The target is a TIGR04076 family protein from Vallitalea pronyensis.

Target sequence: MSKCRITVIKRMLNEDLANAYCKRPEICSVFTDNQTFMVDSPQKPLGFCDGAWDCISHYVFAFLHGGGDFYTGWMKDENTMIACCNDGVRPVVFKLERVD

Starting minibinder sequence: SERERIVRDVTEYILEQARKGVQLSRPELESLMNVYVKILAKYLSFEQLLKIAEKIIKINEKWGEIFLKYVKEAN

Predicted structure:
């Protein structure tokens, strides 16, 4: 049965937007660099941000069921997807991998 | 069987998401429907896929029409 590995590969700050619109411009503190979640079911893992999960869970679901190649031919590896959380100022970028 | 589980899980997931009216951009919805059709097409005939498309259309016409588009492309 396929699993999905989720890795926090980048935590970003749009400094211009943060400085213009936010009181404390700092990167996301919910996740840490290279934090990894190994999932084998469609359930949100413990400690995973709800907003981020809502953004990525359908890719995870597809990987768990043997799918891939999102946006046909877009990714160099059909078993990988790159996606981010819903935060426009402090995005967290995830690498999603189908693991057989 | 794993075949039966995959077909059930994917079909039910699509129907549930369509029923909820999950907000996805058009390109994202098309990408996901293409992927789901490819998963299901490993196990289901064209006729069976058309029946699923009809079920989705009754719940959410936009989702069902996109699913149907990819069923036809896979045939």
């Amino acid at each position: 049965m396929s699993k999905c590995r989720i890795t926090v590969i980048k935590r970003m700050l749009n400094e211009d937007l943060a400085n213009a619109y936010c009181k404390r411009p700092e990167i996301c503190s919910v996740f840490t660099d290279n934090q990894t979640f190994m999932v084998d079911s469609p359930q949100k893992p413990l400690g995973f941000c709800d907003g981020a999960w809502d953004c990525i869970s359908h890719y995870v679901f597809a990987f768990l069921h043997g799918g891939g190649d999102f946006y046909t031919g877009w990714m160099k590896d059909e078993n990988t997807m790159i996606a981010c959380c819903n935060d426009g100022v402090r995005p967290v970028v995830f690498k999603l991998e189908r693991v057989d | 069987s794993e075949r039966e589980r995959i077909v059930r899980d994917v079909t039910e997931y699509i129907l549930e998401q369509a029923r909820k009216g999950v907000q996805l951009s058009r390109p994202e919805l098309e990408s996901l429907m293409n992927v789901y059709v490819k998963i299901l097409a490993k196990y289901l005939s064209f006729e069976q896929l058309l029946k699923i498309a009809e079920k989705i259309i009754k719940i959410n016409e936009k989702w069902g029409e996109i699913f149907l588009k990819y069923v036809k492309e896979a045939n």

All structures and binding effects here are computed predictions, with nothing measured experimentally.

## Trial 1: positions 9 and 63

The binder's aspartate 9 goes to glutamate and tryptophan 63 to phenylalanine. Asp9 hydrogen-bonds to and rests against target His65, while Trp63 has no stable target contact.

With both mutations in place, predicted binding rises, and this becomes the template, the design that further mutations build on. Glu9 keeps both interactions and Phe63 gains none. Glutamate's extra reach may suit His65, but the contacts don't reveal which mutation helps.

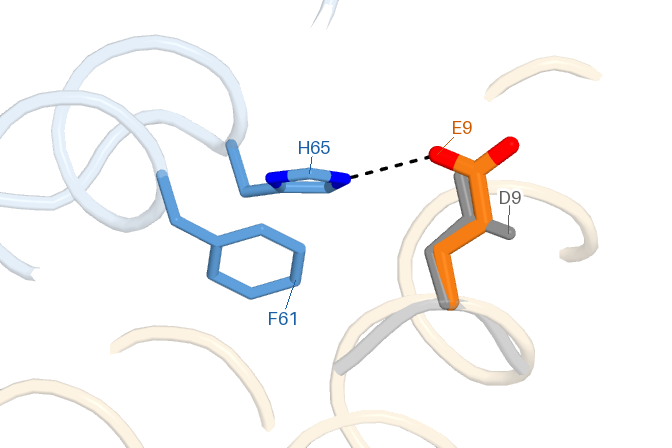
Aspartate 9 to glutamate near target Phe61 and His65, with the old side chain gray, the new one orange and target residues blue. In every panel, a dashed line is a polar contact in that particular model; some don't hold up in repeat predictions, and the text doesn't count them.

## Trial 2: positions 9 and 39

Glutamate 9 goes to serine and isoleucine 39 to leucine. Both original residues touch target His65, and Ile39 also meets target Gly67.

Predicted affinity drops far below the template's. Ser9 keeps the hydrogen bond, and Leu39 and binder Tyr36 even gain contacts, but binder Lys42 loses its bond to the target's Gly66 backbone. Leucine's different branching may shift how helix 2 sits.

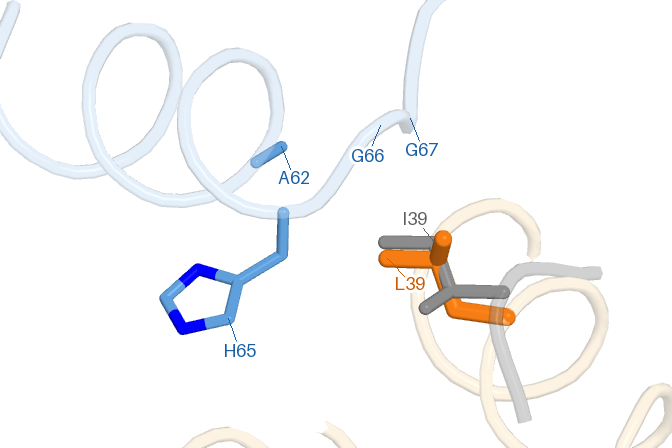
Isoleucine 39 to leucine beside target His65, Gly66 and Gly67.

## Trial 3: positions 2, 27 and 36

The mutations are glutamate 2 to leucine, proline 27 to glutamate and tyrosine 36 to phenylalanine. The originals only graze the target: Glu2 at Met1, Pro27 at Tyr71, and Tyr36 at His58, Phe61 and Ala62.

The modelled interface is likely better than the template's, so all three carry forward. Binder Leu2 and Ile6 now lie against target Met1, and Phe36 against target Phe61 and Ala62, although binder Val10 leaves Phe61. Glu27 remains peripheral. Better hydrophobic packing plausibly explains the combined gain.

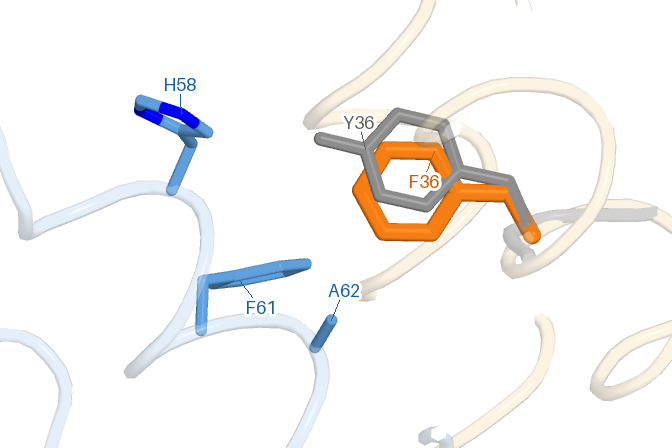
Tyrosine 36 to phenylalanine with target His58, Phe61 and Ala62.

## Trial 4: positions 24 and 42

Leucine 24 goes to tyrosine in a loop, and lysine 42 to arginine in helix 2. In the current template, they just brush target His58 and Gly66, respectively.

This binder is predicted to bind more strongly and becomes the template. Tyr24 and binder Tyr13 both settle against target His58, while Arg42 hydrogen-bonds to the target's Gly66 backbone. Together these gains seem to outweigh any repulsion from the target's nearby Arg98.

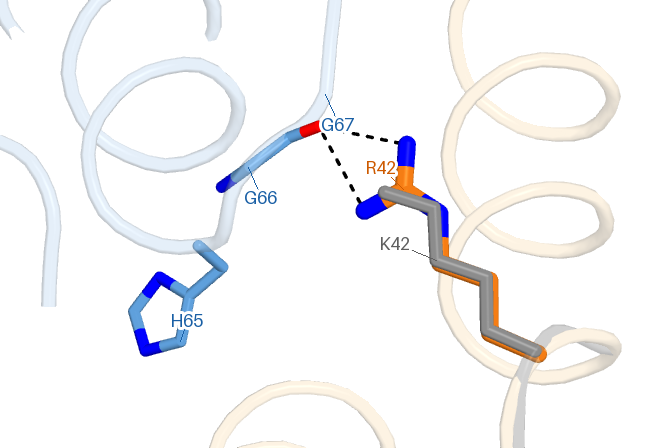
Lysine 42 to arginine near target His65, Gly66 and Gly67.

## Trial 5: positions 2 and 38

Leucine 2 goes to arginine and lysine 38 to glutamate. Leu2 rests on target Met1, and Lys38 skims target Asp69 and Thr72.

Swapped into the template, the pair impairs predicted binding. Arg2 still reaches Met1, but binder Ile6 no longer does, and Glu38 makes no lasting contact. Poorer hydrophobic packing or a negative charge near Asp69 could be responsible.

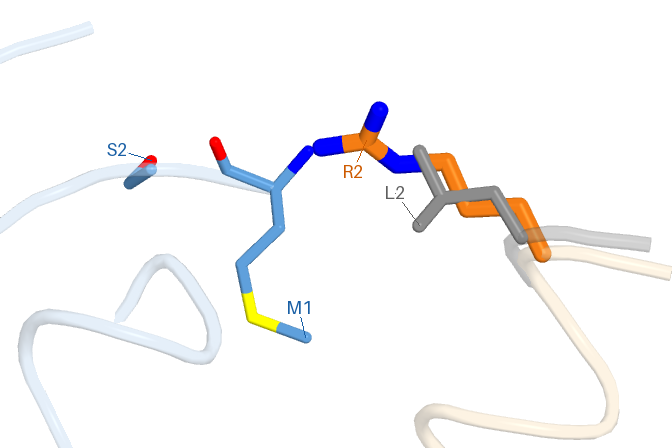
Leucine 2 to arginine beside target Met1 and Ser2.

## Trial 6: positions 9 and 32

Glutamate 9 goes to leucine and leucine 32 to isoleucine. Glu9 hydrogen-bonds to target His65, and Leu32 leans on target His58.

With these in place, predicted binding falls sharply. No reliable bound structure emerges, so explanations are tentative: leucine's side chain cannot hydrogen-bond, and isoleucine branches closer to the backbone, which may crowd helix 2.

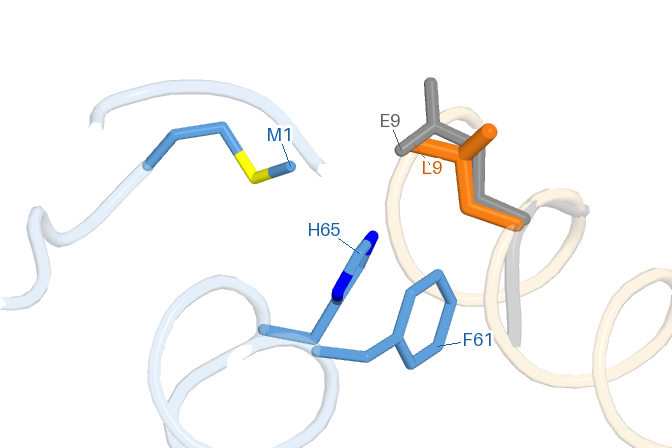
Glutamate 9 to leucine, overlaid on the template's pose, near target Phe61 and His65.

## Trial 7: positions 6 and 35

Isoleucine 6 goes to leucine and valine 35 to glutamine. Ile6 contacts target Met1 and His65, while Val35 sits against target Gly67 and Phe70.

Expected affinity is greatly diminished, and the binder cannot be placed with confidence. Glutamine may be too long and polar for valine's spot, though Leu6 could contribute.

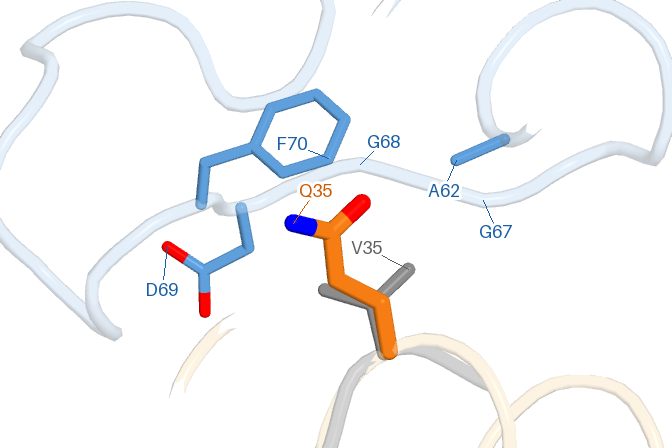
Valine 35 to glutamine, overlaid on the template's pose, near target Gly67 and Phe70.

## Trial 8: positions 27 and 31

Glutamate 27 goes to tyrosine and serine 31 to glycine. Glu27 hardly reaches target Tyr71, whereas Ser31 nestles against it and hydrogen-bonds to its backbone.

The modelled interface is likely much worse than the template's. Tyr27 gains contact with Tyr71 and binder Lys38 forms a salt bridge with target Asp69, but Gly31 loses the hydrogen bond. That loss, plus glycine's tendency to loosen helices, may dominate.

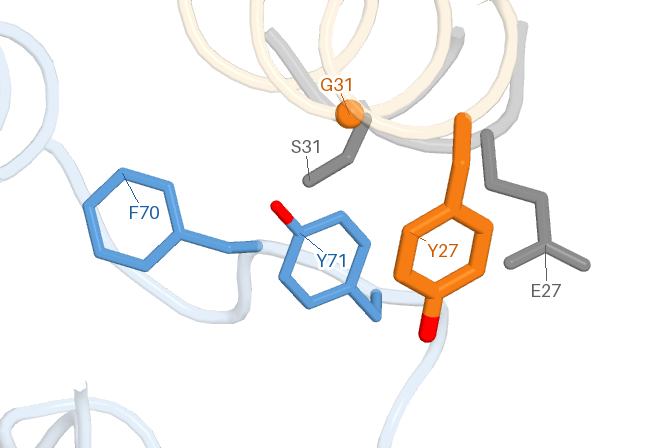
Serine 31 to glycine and glutamate 27 to tyrosine, with target Phe70 and Tyr71.

## Trial 9: positions 2, 5 and 39

This trial combines leucine 2 to valine, arginine 5 to glutamine and isoleucine 39 to glutamine. Leu2 contacts target Met1, which Arg5 only grazes, and Ile39 spans target His65, Gly66 and Gly67.

This binder is predicted to bind far more weakly. Gln5 takes over at Met1 as Val2 withdraws, and Gln39 hydrogen-bonds to the His65 and Gly66 backbone. However, binder Arg42 loses its hydrogen bond, and binder Ile6 and Tyr13 lose some packing. The new bonds may not repay the cost of burying a polar amide.

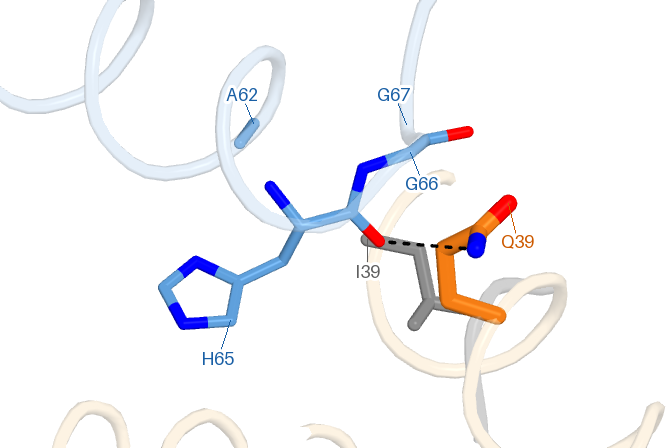
Isoleucine 39 to glutamine beside target His65, Gly66 and Gly67.

## Trial 10: positions 5 and 6

Arginine 5 goes to asparagine and isoleucine 6 to valine, both in helix 1. Arg5 brushes target Met1, while Ile6 lies against it and target His65.

In the template, these changes weaken predicted binding. Asn5 has no stable contact, and Val6 scarcely reaches His65, suggesting that valine is too short to bridge the two target residues.

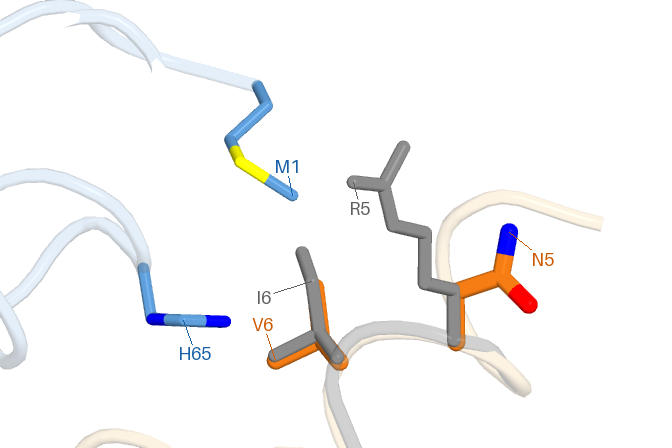
Isoleucine 6 to valine and arginine 5 to asparagine, with target Met1 and His65.

## Trial 11: positions 9, 13 and 36

Glutamate 9 goes to arginine, tyrosine 13 to glutamate and phenylalanine 36 to leucine. Glu9 bonds to target His65, Tyr13 covers target His58 and Phe61, and Phe36 meets target Phe61 and Ala62.

With all three in place, computed binding falls steeply. There is no dependable pose to inspect, but removing both aromatic partners of Phe61 is a plausible cause, as is the charge reversal at position 9.

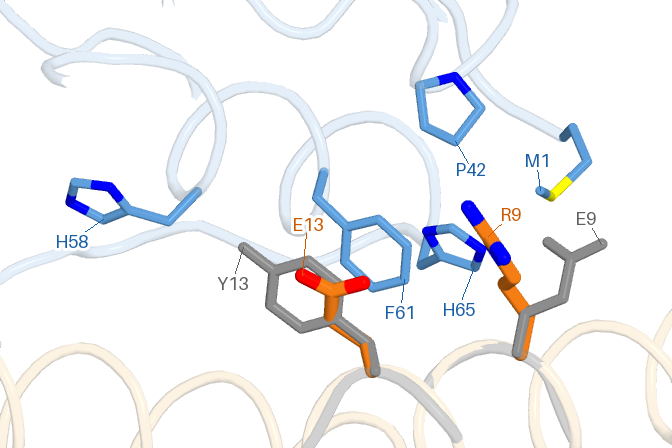
Glutamate 9 to arginine and tyrosine 13 to glutamate, overlaid on the template's pose, near target His58, Phe61 and His65.

## Trial 12: positions 28 and 35

Glutamate 28 goes to glutamine and valine 35 to alanine. Glu28 lightly touches target His58, Tyr59 and Tyr71, and Val35 contacts target Gly67 and Phe70.

Predicted affinity ends up far below the template's. Gln28 stays marginal, Ala35 keeps only Phe70, and binder Tyr13 leaves His58. Alanine probably underfills the site, and a new salt bridge from binder Lys38 to target Asp69 does not compensate.

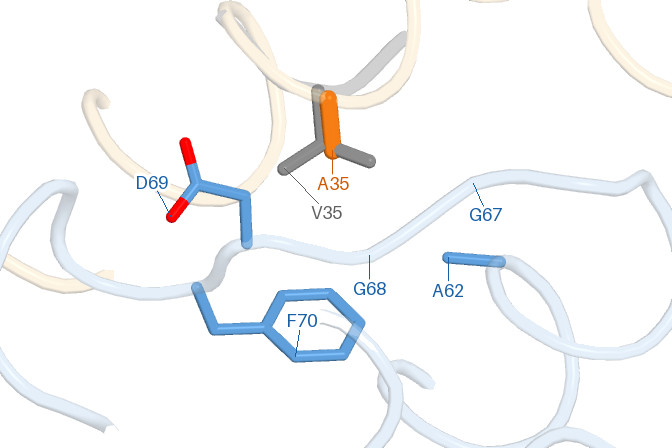
Valine 35 to alanine near target Gly67 and Phe70.

## Trial 13: positions 6, 13 and 35

The mutations are isoleucine 6 to valine, tyrosine 13 to phenylalanine and valine 35 to glycine. Ile6 touches target Met1 and His65, Tyr13 target His58 and Phe61, and Val35 target Gly67 and Phe70.

The computed interface is likely far poorer, and its geometry is uncertain. Since Phe13 keeps an aromatic ring, the two shrunken residues are the likelier causes.

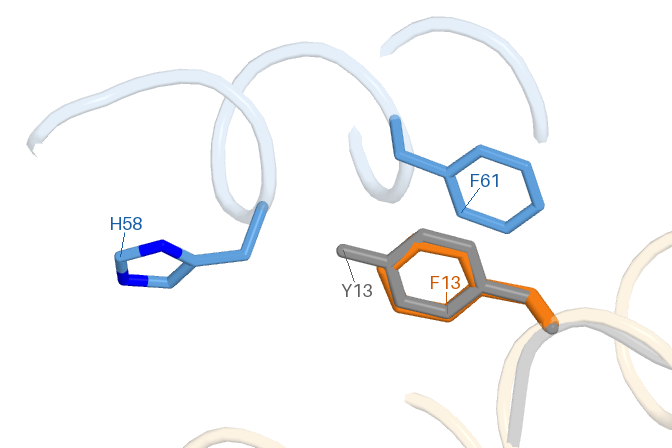
Tyrosine 13 to phenylalanine, overlaid on the template's pose, with target His58 and Phe61.

## Trial 14: positions 5, 28 and 36

Arginine 5 goes to leucine, glutamate 28 to proline and phenylalanine 36 to valine. Arg5 skims target Met1, and Glu28 target His58, Tyr59 and Tyr71, while Phe36 presses against target Phe61 and Ala62.

This variant is expected to bind much more weakly. Leu5 picks up Met1, but Val36 loses hold of the target and Pro28 only grazes Tyr71. Valine probably lacks the ring's reach, and proline may disturb helix 2.

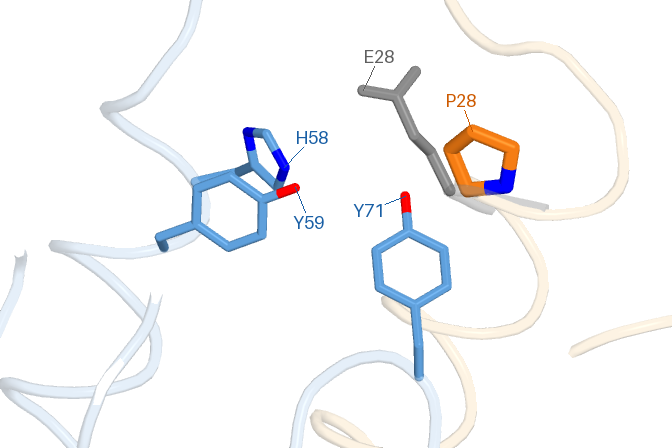
Glutamate 28 to proline near target His58, Tyr59 and Tyr71.

## Trial 15: positions 10 and 32

Valine 10 goes to isoleucine and leucine 32 to phenylalanine. Val10 touches target His65, and Leu32 target His58.

Introduced into the template, the pair severely impairs modelled binding. Ile10 keeps His65, but Phe32 finds no steady partner. The rigid ring may not fit where leucine does, although crowding by Ile10 is also possible.

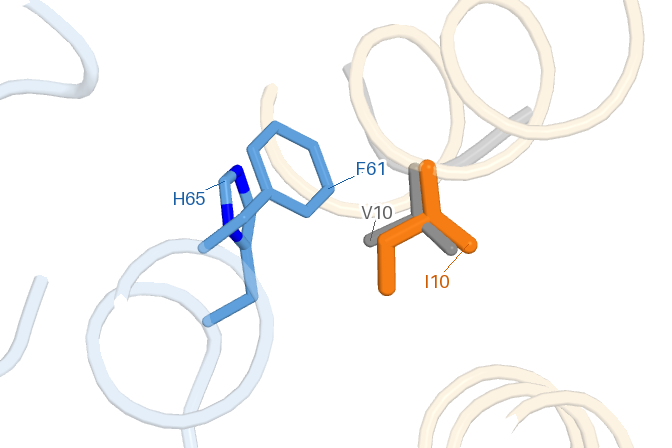
Valine 10 to isoleucine beside target Phe61 and His65.

## Trial 16: positions 31 and 35

Serine 31 goes to proline and valine 35 to isoleucine. Ser31 bonds to the target's Tyr71 backbone, and Val35 rests on target Gly67 and Phe70.

With both in place, predicted binding drops heavily. The new residues keep those packing partners, but the hydrogen bond disappears. Proline cannot donate one and may bend the helix, while isoleucine may overfill its site.

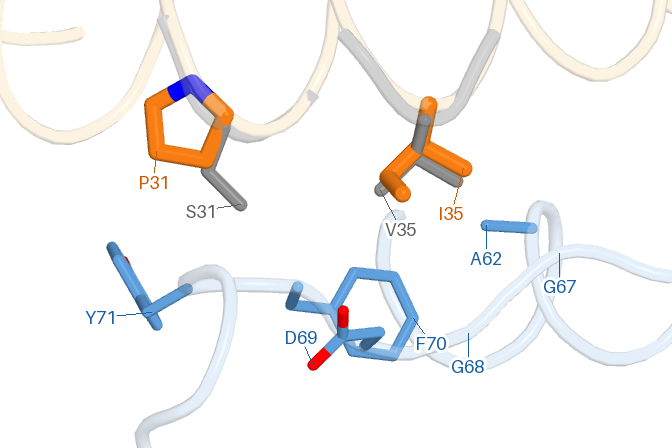
Valine 35 to isoleucine and serine 31 to proline, with target Gly67, Phe70 and Tyr71.

## Trial 17: positions 6 and 32

Isoleucine 6 goes to methionine and leucine 32 to tyrosine. Ile6 bridges target Met1 and His65, and Leu32 meets target His58.

Computed affinity is much lower than the template's. Met6 keeps both partners and Tyr32 adds a hydrogen bond to His58, so the contacts don't readily explain the loss. An aromatic ring at position 32 may again be too bulky.

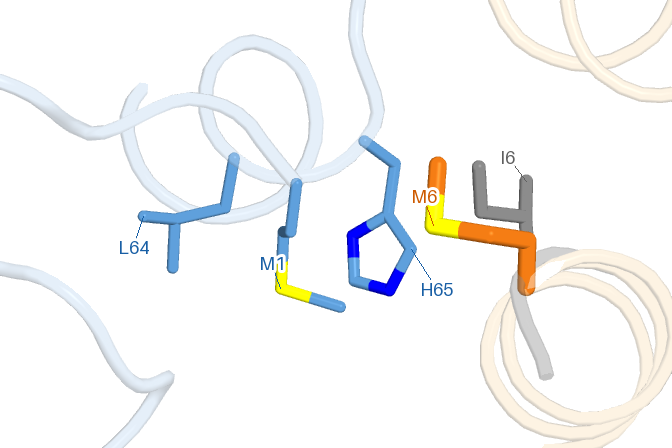
Isoleucine 6 to methionine near target Met1, Leu64 and His65.

## Trial 18: positions 27 and 32

Glutamate 27 goes to arginine and leucine 32 to methionine. Glu27 grazes target Tyr71, and Leu32 contacts target His58.

The modelled interface is likely about equal to that of the template, which is retained. Arg27 lies against Tyr71, Met32 reaches target His58, Tyr59 and Phe70, and binder Glu28 bonds to His58, while binder Ile39 leaves target Gly66. Flexible methionine seems to fit, but the added contacts bring no clear gain.

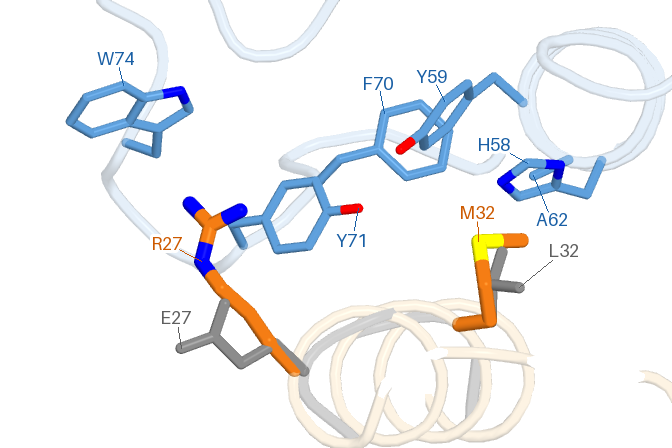
Leucine 32 to methionine and glutamate 27 to arginine, with target His58, Tyr59, Phe70 and Tyr71.

## Trial 19: positions 24, 35 and 42

Tyrosine 24 goes to lysine, valine 35 to alanine and arginine 42 to tyrosine. Tyr24 contacts target His58, Val35 target Gly67 and Phe70, and Arg42 bonds to the target's Gly66 backbone.

This binder is predicted to bind far more weakly, with no trustworthy pose. Disturbing three separate contact points probably removes too much support, though their shares cannot be separated.

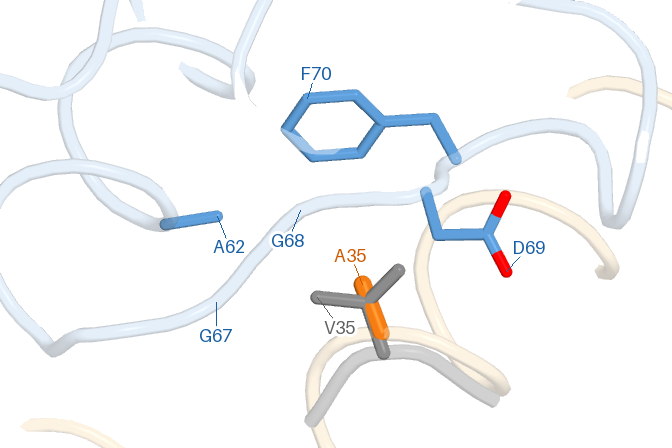
Valine 35 to alanine beside target Ala62, Gly67 and Phe70.

## What the predictions favor

The best design is the template from trial 4, predicted to bind far better than the start. It carries Leu2, Glu9, Tyr24, Glu27, Phe36, Arg42 and Phe63.

Final sequence: SLRERIVREVTEYILEQARKGVQYSREELESLMNVFVKILARYLSFEQLLKIAEKIIKINEKFGEIFLKYVKEAN

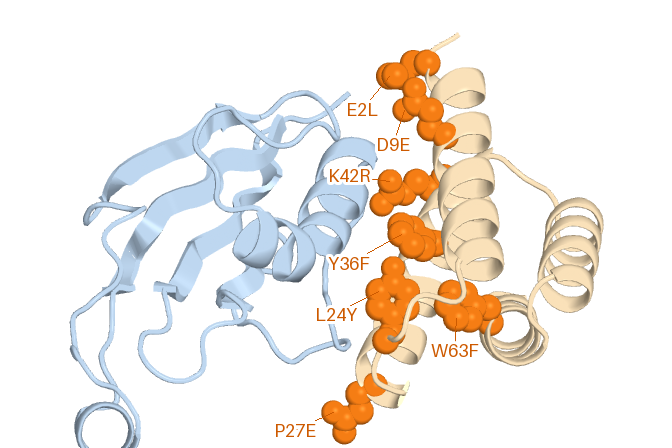
The final complex, with the target pale blue, the binder pale orange and side chains that differ from the start as orange spheres.

Because mutations always come in groups, individual preferences are inferences. The predictions favor hydrophobic binder residues around target Met1 and His65, supplied by Leu2, Ile6 and Val10, with binder Glu9 hydrogen-bonding to His65. They also favor aromatic rings at binder positions 13, 24 and 36, covering target His58, Phe61 and Ala62.

Along the target's glycine-rich loop, shape seems to matter most: every variant replacing binder Val35 or Ile39 fares far worse. Around these compact, branched side chains, the binder places polar ones, with Ser31 and Arg42 bonding to the target backbone and Asn34, which is never varied, to target Thr72. Binder position 32 appears to accept leucine or methionine.

The predictions argue against rings at binder position 32, smaller aliphatic residues at 36, polar residues at 35 or 39, and glycine or proline on the contact face of helix 2. Extra hydrogen bonds or salt bridges do not appear to make up for disturbing that close fit.